# A nanobody against a DUF4105 domain-containing protein

The target was a DUF4105 domain-containing protein from Pseudomonadota.

Target sequence: MMLKRLLLTFLIAPMMLWANAAHASVTITFYSHELGSQFPHAFATLKGKVDSTGESVDTNVGFTATSTGPSILFGWVQGEISHAKPKYIASSNPHFTYELTDAEYRAVMAVTEKWRNKKQKSYNLNTANCVHFIAEVATAAGLRINSKSKFFKKPTSFLKEVTTLSRERLASGRILFKG

Starting nanobody, numbered sequentially rather than by an antibody scheme: QVQLVESGGGPVEAGGSLRLSCAASGRTSIPLYMAWFRQAPGKEREFLSVLPLLSGSPSIADSVKGRFTMSRDPAKITVYLQMNGLKPEDTAVYYCAAIRRMAPILVDDPEDYDDWGQGTQVTVSS

This is the structural model for those sequences.
């Protein structure tokens, strides 16, 4: 009688430990895309599950202009959150993949919504472009950026700089891939 | 929205040359890219060349490099495809296309092009 109750108690305890070990995280991967385009791009993919809610995430985000013609070079134009198609991502340069906490994931999505909800003419090639958006995303993820970087129009160089500045966090157990 | 009209197609003997033109018109602003594609019977559209209108340097597909060149009229929104050393396998409908978006786009992917001309037939006899 007592031995059977003890065995049931021990079985319940291991199942609780396994439930905690089954937590999945959302990962972020930073990309640049420069070949074949007069406008280099920086963007990020988000994939996995939010640990606290179980929400599945499989998306990508970048920031781009929706206006046409030479006005892009000289002022503020309409901007938008963009989503790259699989073929575009496959031909892009991955820099690294980083595991997010739930708090970091929520902060990344808050940055994304902040930029999505900017009023009309929210894009500026010099002060509010795809790299400025990605810099805020990286900061929200807890990565280091140079706020005075000379690379705010050079996606590949900017993301290499982020990799270097975040070296200690990239050497932790949270880095899953470095390209 | 941009209206594109191709011209300059027709029959030509092998080894000959043609110059295709594409004029852009309408109320809209200048597109960011203009490109040439072709489609032979039973084949998918093939990328030939693209001209980024802000930077001005064309890119040419490897399959036609050295024979085809792309240029623009500096005074208007018109692009040209100069085709030299034409071969029977160059027989196709030739299309002008435009992108009005900045990124993310692939300049060699027909699915990323916003506007298309109706095409002009090039027929190369042996």

Every structure and binding outcome here came from prediction, and nothing was measured.

## Leu32Phe and Asp112Tyr

Our first candidate, with Leu32Phe and Asp112Tyr, outperformed the starting design in silico. In the binder's CDR1, Leu32 had rested against target Gly69 and Ile72, with a backbone hydrogen bond to Gln38. Phenylalanine lost that bond but spread across Phe39, Ile72 and the stretch from Ala65 to Thr68. In CDR3, Tyr112 traded a salt bridge with target Lys85 for simple packing. The broader aromatic contact plausibly helped, though neither swap was tested alone. This became the template, our running best.

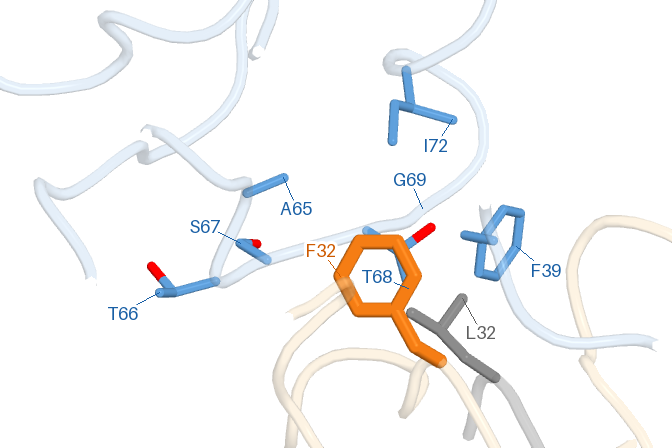
Leu32Phe beside target Phe39, Ala65 to Gly69 and Ile72, with the old side chain gray, the new one orange and target residues blue. Throughout, dashed lines are the polar contacts of just the one model drawn; the text counts only contacts that most of the models share.

## Pro31Gln and Ala103Pro

Together, Pro31Gln and Ala103Pro were predicted to be severely damaging. The binder could not be placed reliably, so we had no new contacts to read. Pro31 had only grazed target Thr68, whereas Ala103, in CDR3, had nestled against His41 and hydrogen-bonded through its backbone to Thr64. Proline restricts the backbone and lacks an amide hydrogen, which made position 103 the likelier culprit. We kept the template.

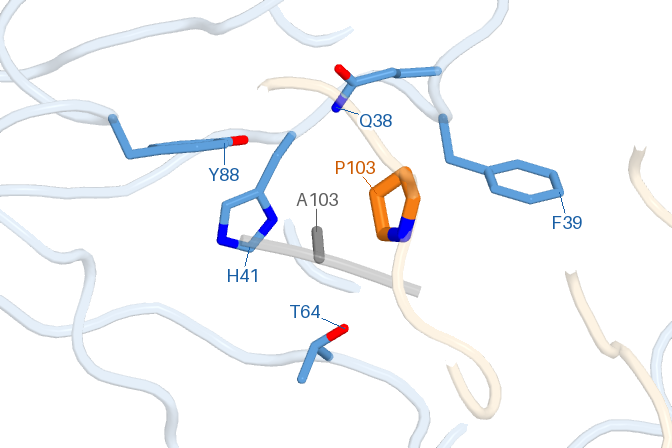
Ala103Pro laid onto the earlier design's pose, near target Phe39, His41 and Thr64.

## Pro104Arg

Pro104Arg underperformed badly in silico and was dropped. The CDR3 proline had lain against target Ser82, Ala84 and Tyr88. Arginine reached His41, hydrogen-bonded to Ser82 and formed a salt bridge with Glu80, but left Ala84 and Tyr88 behind. Notice that a new salt bridge was not enough: the compact, rigid ring probably mattered more.

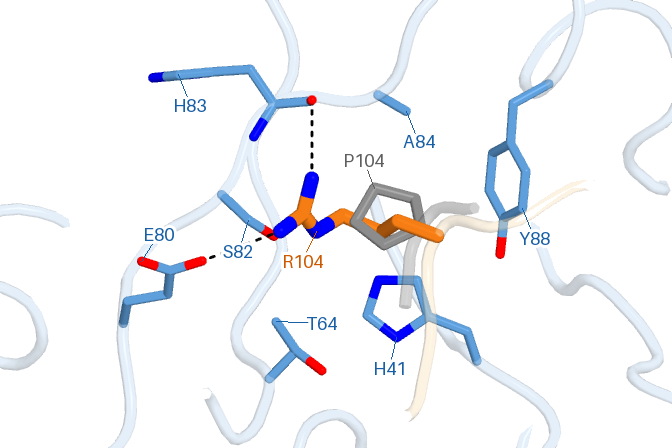
Pro104Arg among target His41, Glu80, Ser82, Ala84 and Tyr88.

## Ser29Gly and Phe32Gln

The CDR1 pair Ser29Gly and Phe32Gln was expected to hurt, so the template stood. Ser29 had merely brushed target Ser67, and glycine made no lasting contact. Gln32 only skimmed Phe39, Ser67 and Thr68, where phenylalanine had fitted broadly. Losing the ring seemed the main cost, although glycine might also have loosened the loop.

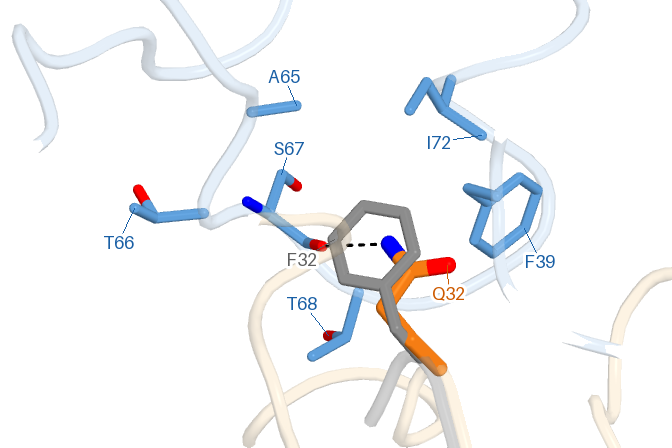
Phe32Gln beside target Phe39, Ala65 to Thr68 and Ile72.

## Pro31Val

Pro31Val was predicted to be tolerated, with no gain to carry forward. Both side chains made only glancing contact with target Thr68. The neighboring binder residue, Ser29, gained backbone hydrogen bonds to Ser67 and Thr68, without any net benefit.

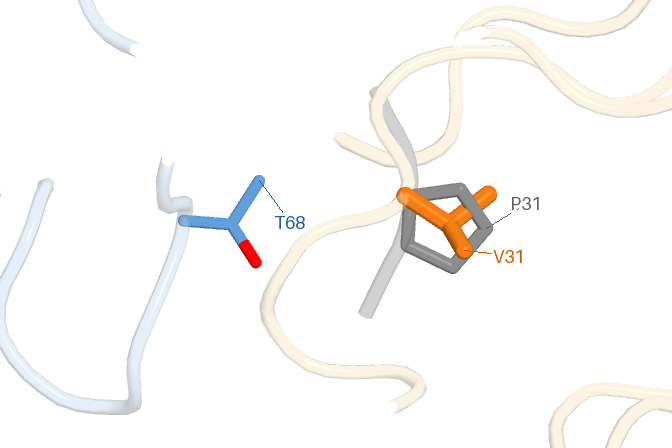
Pro31Val next to target Thr68.

## Pro31Ser and Ala103Lys

We discarded the candidate with Pro31Ser and Ala103Lys, which was expected to hurt greatly. Again, no trustworthy binding arrangement emerged. A long, charged lysine could be hard to fit where alanine met target His41 and Thr64. Since position 31 had accepted valine, suspicion fell on 103, but the pairing left that unproven.

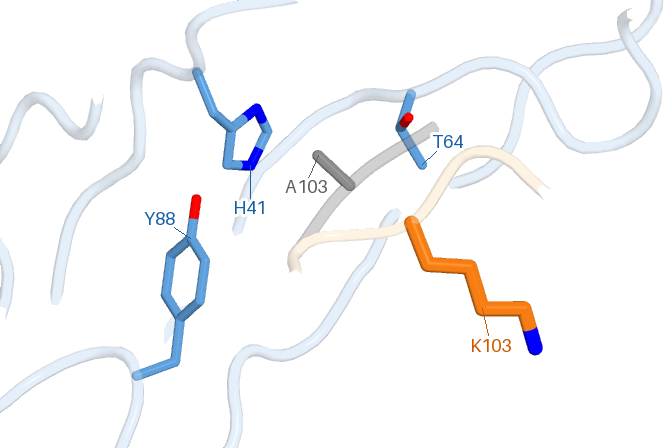
Ala103Lys near target His41, Thr64 and Tyr88.

## Ser59Asn

In silico, Ser59Asn ran level with the template, which stayed. This CDR2 serine had hydrogen-bonded to target Ser37, while asparagine hardly reached it. That bond apparently contributed little here.

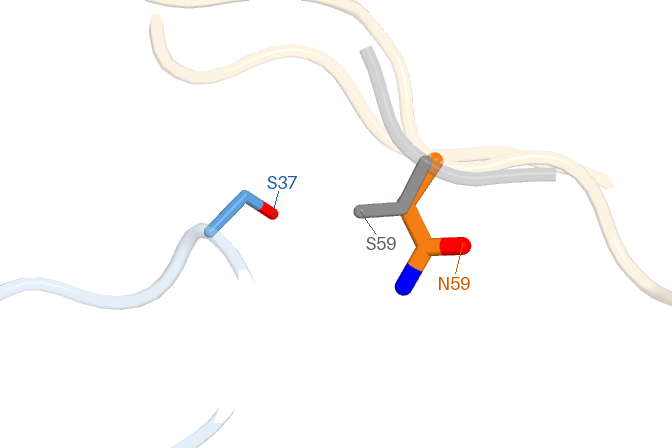
Ser59Asn next to target Ser37.

## Ala103Leu

On its own, Ala103Leu was predicted to be damaging, and we set it aside. Leucine kept the His41 contact and Thr64 bond, and added contact with target Phe39. But the binder's Pro104 lost Ser82, and its Tyr33 shifted a hydrogen bond from the backbone of Phe39 to that of Gln38. Extra bulk seemed to displace the neighbors, suggesting a site suited to a small residue.

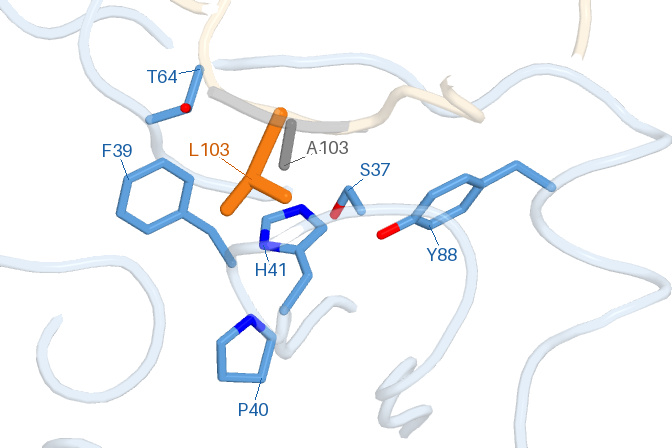
Ala103Leu among target Phe39, His41, Thr64 and Tyr88.

## Tyr33Glu and Leu54Val

Combining Tyr33Glu and Leu54Val gave a candidate that underperformed in silico and went no further. Tyr33, in CDR1, had covered target Gln38 and Phe39 and hydrogen-bonded to the Phe39 backbone; glutamate scarcely met Gln38. In CDR2, the shorter Val54 retained Phe39 and Ile72 but lost Leu73. The binder's Ile105 and Val107 also lost their backbone bonds to Gln38. Either swap could have contributed by thinning the nonpolar contact.

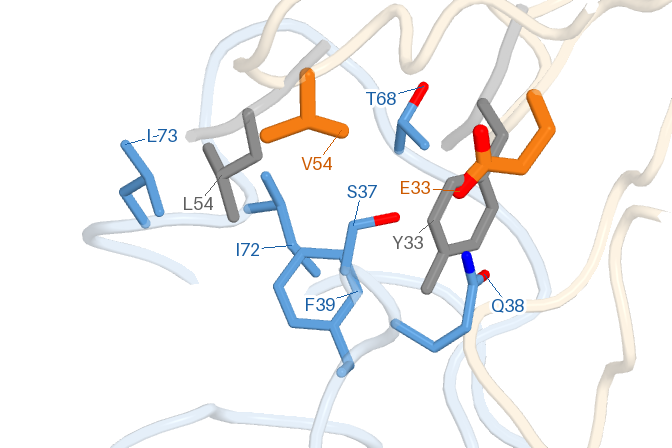
Tyr33Glu and Leu54Val near target Gln38, Phe39, Ile72 and Leu73.

## Pro52Asn

Pro52Asn was predicted to be advantageous and gave us a new template. The CDR2 proline had leaned against target Ser37 and Phe39. Asparagine kept the Phe39 contact and added a hydrogen bond to the Ser37 backbone, plausibly because its amide offered a polar partner that proline's ring could not. Elsewhere, the binder's Ser57 settled against Ser37 and its Arg101 paired with Glu80, while Asp109 lost its salt bridge to Lys87.

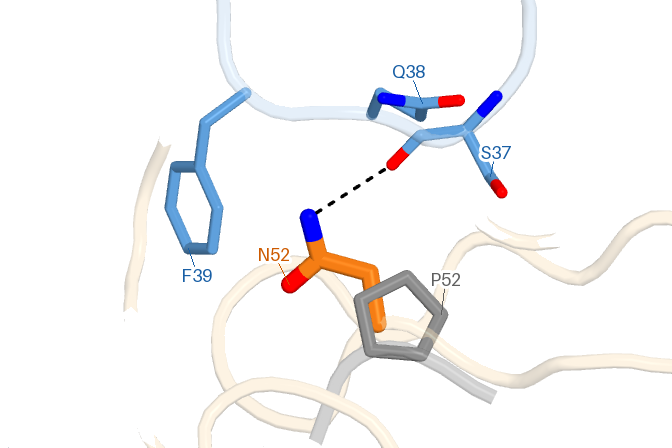
Pro52Asn beside target Ser37, Gln38 and Phe39.

## Ile30Ser

Ile30Ser was expected neither to help nor to hurt, and we retained isoleucine. A backbone hydrogen bond from this CDR1 position to target Thr68 gave way to faint contact with Thr68 and Gly69. Apparently the interface did not depend on it.

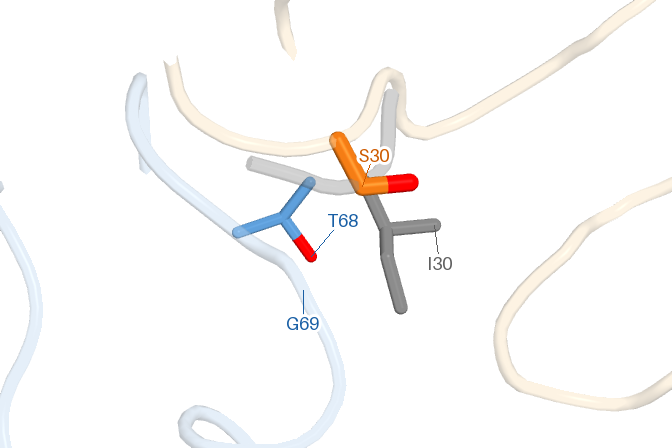
Ile30Ser beside target Thr68 and Gly69.

## Tyr33Gln

Tyr33Gln was predicted to be highly damaging, leaving the template in place. Glutamine still touched target Phe39, but lost the Gln38 contact and bonded to the backbone of Ser37 instead of Phe39. So a hydrogen bond alone did not replace tyrosine, which probably supplied both a broad ring and a well-placed hydroxyl.

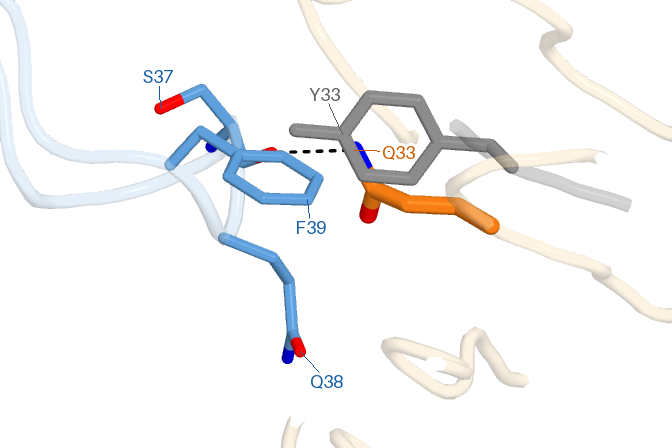
Tyr33Gln beside target Ser37, Gln38 and Phe39.

## Ser57Gly

Ser57Gly proved neutral in silico and was not adopted. Removing this CDR2 side chain weakened the contact with target Ser37, and the binder's Arg101 lost its salt bridge to Glu80. Neither interaction appeared essential.

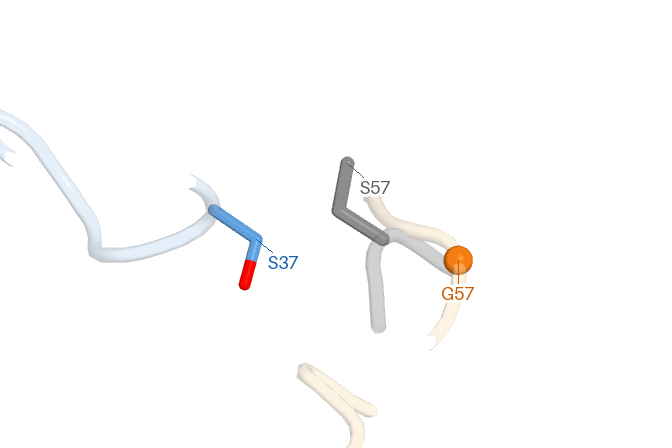
Ser57Gly next to target Ser37.

## Tyr33Ala and Arg100Val

With Tyr33Ala and Arg100Val, the candidate underperformed by a wide margin in silico, and we passed over it. Alanine kept contact with target Phe39 but lost Gln38 and the hydrogen bond. The binder's Phe32 also slipped off Ala65, Ser67 and Ile72. Position 100, in CDR3, only skirted the target around Thr66 with either side chain. Given the glutamine result, losing tyrosine was the likelier cause, though valine could have contributed.

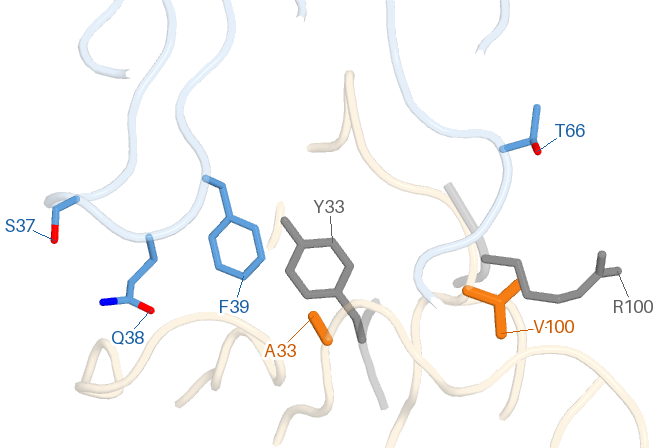
Tyr33Ala and Arg100Val near target Gln38, Phe39 and Thr66.

## Ile105Lys

Ile105Lys was expected to hurt substantially and was rejected. This CDR3 residue had hydrogen-bonded through its backbone to target Gln38; lysine made only fleeting contact with Gln38 and Tyr88. The disruption spread to CDR1, where Phe32 lost target Ala65 and Ile72, and Tyr33 lost its packing against Phe39. Perhaps the branched, nonpolar isoleucine had held the loops in shape.

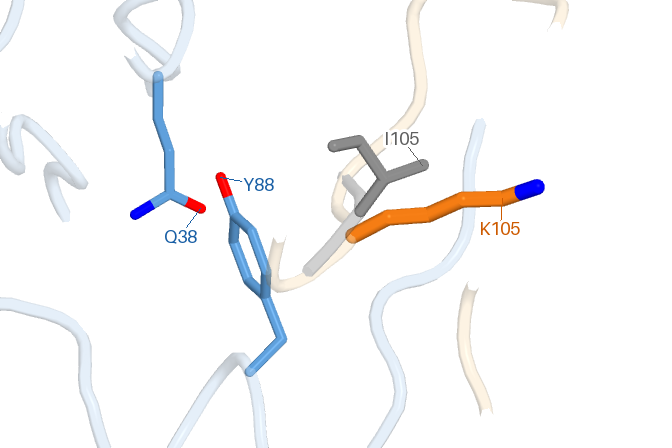
Ile105Lys near target Gln38 and Tyr88.

## Ser59Asp and Leu106His

The pair Ser59Asp and Leu106His was predicted to be tolerated, without displacing the template. Asp59 preserved serine's hydrogen bonds to target Ser37 and added contact with Gly36. In CDR3, His106 lay against the helix at Lys87 and Tyr88, as leucine had, and bonded to the Tyr88 backbone. Meanwhile, the binder's Ile105 and Val107 lost their backbone bonds to Gln38, so gains and losses may have canceled.

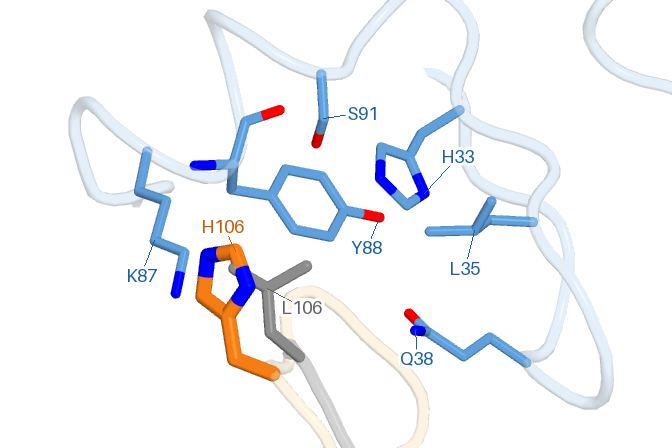
Leu106His near target Gln38, Lys87, Tyr88 and Ser91.

## Arg100Lys and Tyr112Asp

Arg100Lys with Tyr112Asp outperformed the template in silico, and both swaps were kept. Lysine, like arginine, only grazed target Ala65 to Ser67. Restoring Asp112 recovered its salt bridge with Lys85, and the binder's Asp109 joined in, although Arg101 lost Glu80. Charge pairing at Lys85 was the plausible explanation, but the swaps were not separated. In hindsight, this also pointed to Phe32 as the useful half of our first candidate.

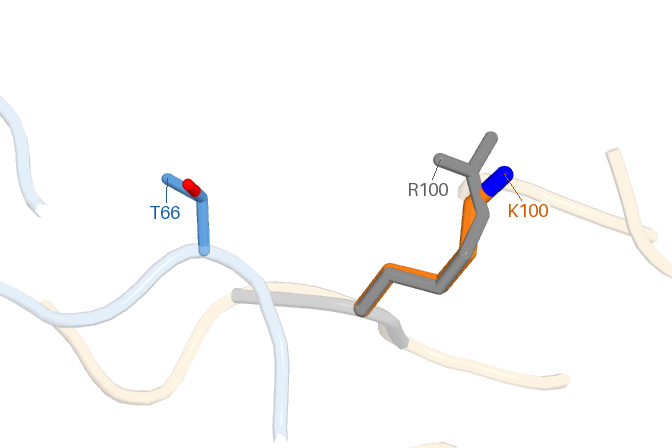
Arg100Lys next to target Thr66.

## The resulting design

That candidate was the best overall. It differed from the start by Leu32Phe, Pro52Asn and Arg100Lys, and it far outperformed the starting design in silico, with a confidently predicted interface.

Final sequence: QVQLVESGGGPVEAGGSLRLSCAASGRTSIPFYMAWFRQAPGKEREFLSVLNLLSGSPSIADSVKGRFTMSRDPAKITVYLQMNGLKPEDTAVYYCAAIKRMAPILVDDPEDYDDWGQGTQVTVSS

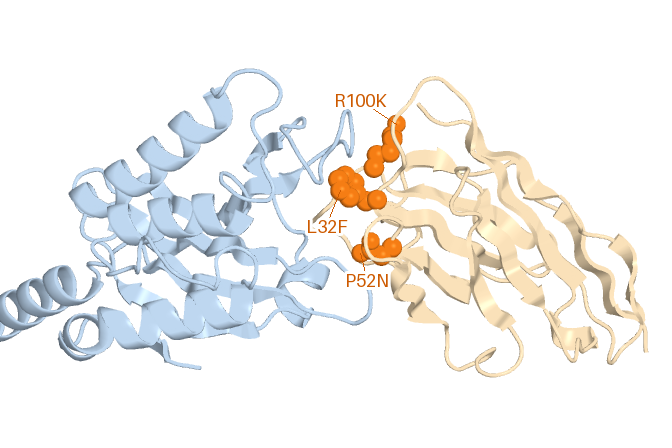
The whole final complex, with the target pale blue, the binder pale orange and side chains that differ from the start as orange spheres.

## What this target wants

So what did the predictions favor? At the center, they favored aromatic binder residues around target Phe39: phenylalanine at 32, reaching toward Ala65 and Ile72, and tyrosine at 33, covering Gln38. Leu54 and Met102 added nonpolar contact, though methionine was never varied. Asparagine at 52 suited the backbone of target Ser37.

In CDR3, they favored a small alanine at 103 against target His41, proline at 104 against Ala84 and Tyr88, and isoleucine at 105 beside Gln38. Aspartates at 109 and 112 complemented target Lys85. Binder positions 30, 31, 57, 59 and 106 accepted some variation without a predicted gain.

The predictions argued against removing either aromatic ring, enlarging position 103, or putting a long, positive side chain at 104 or 105. New hydrogen bonds and salt bridges did not rescue candidates that gave up this central fit.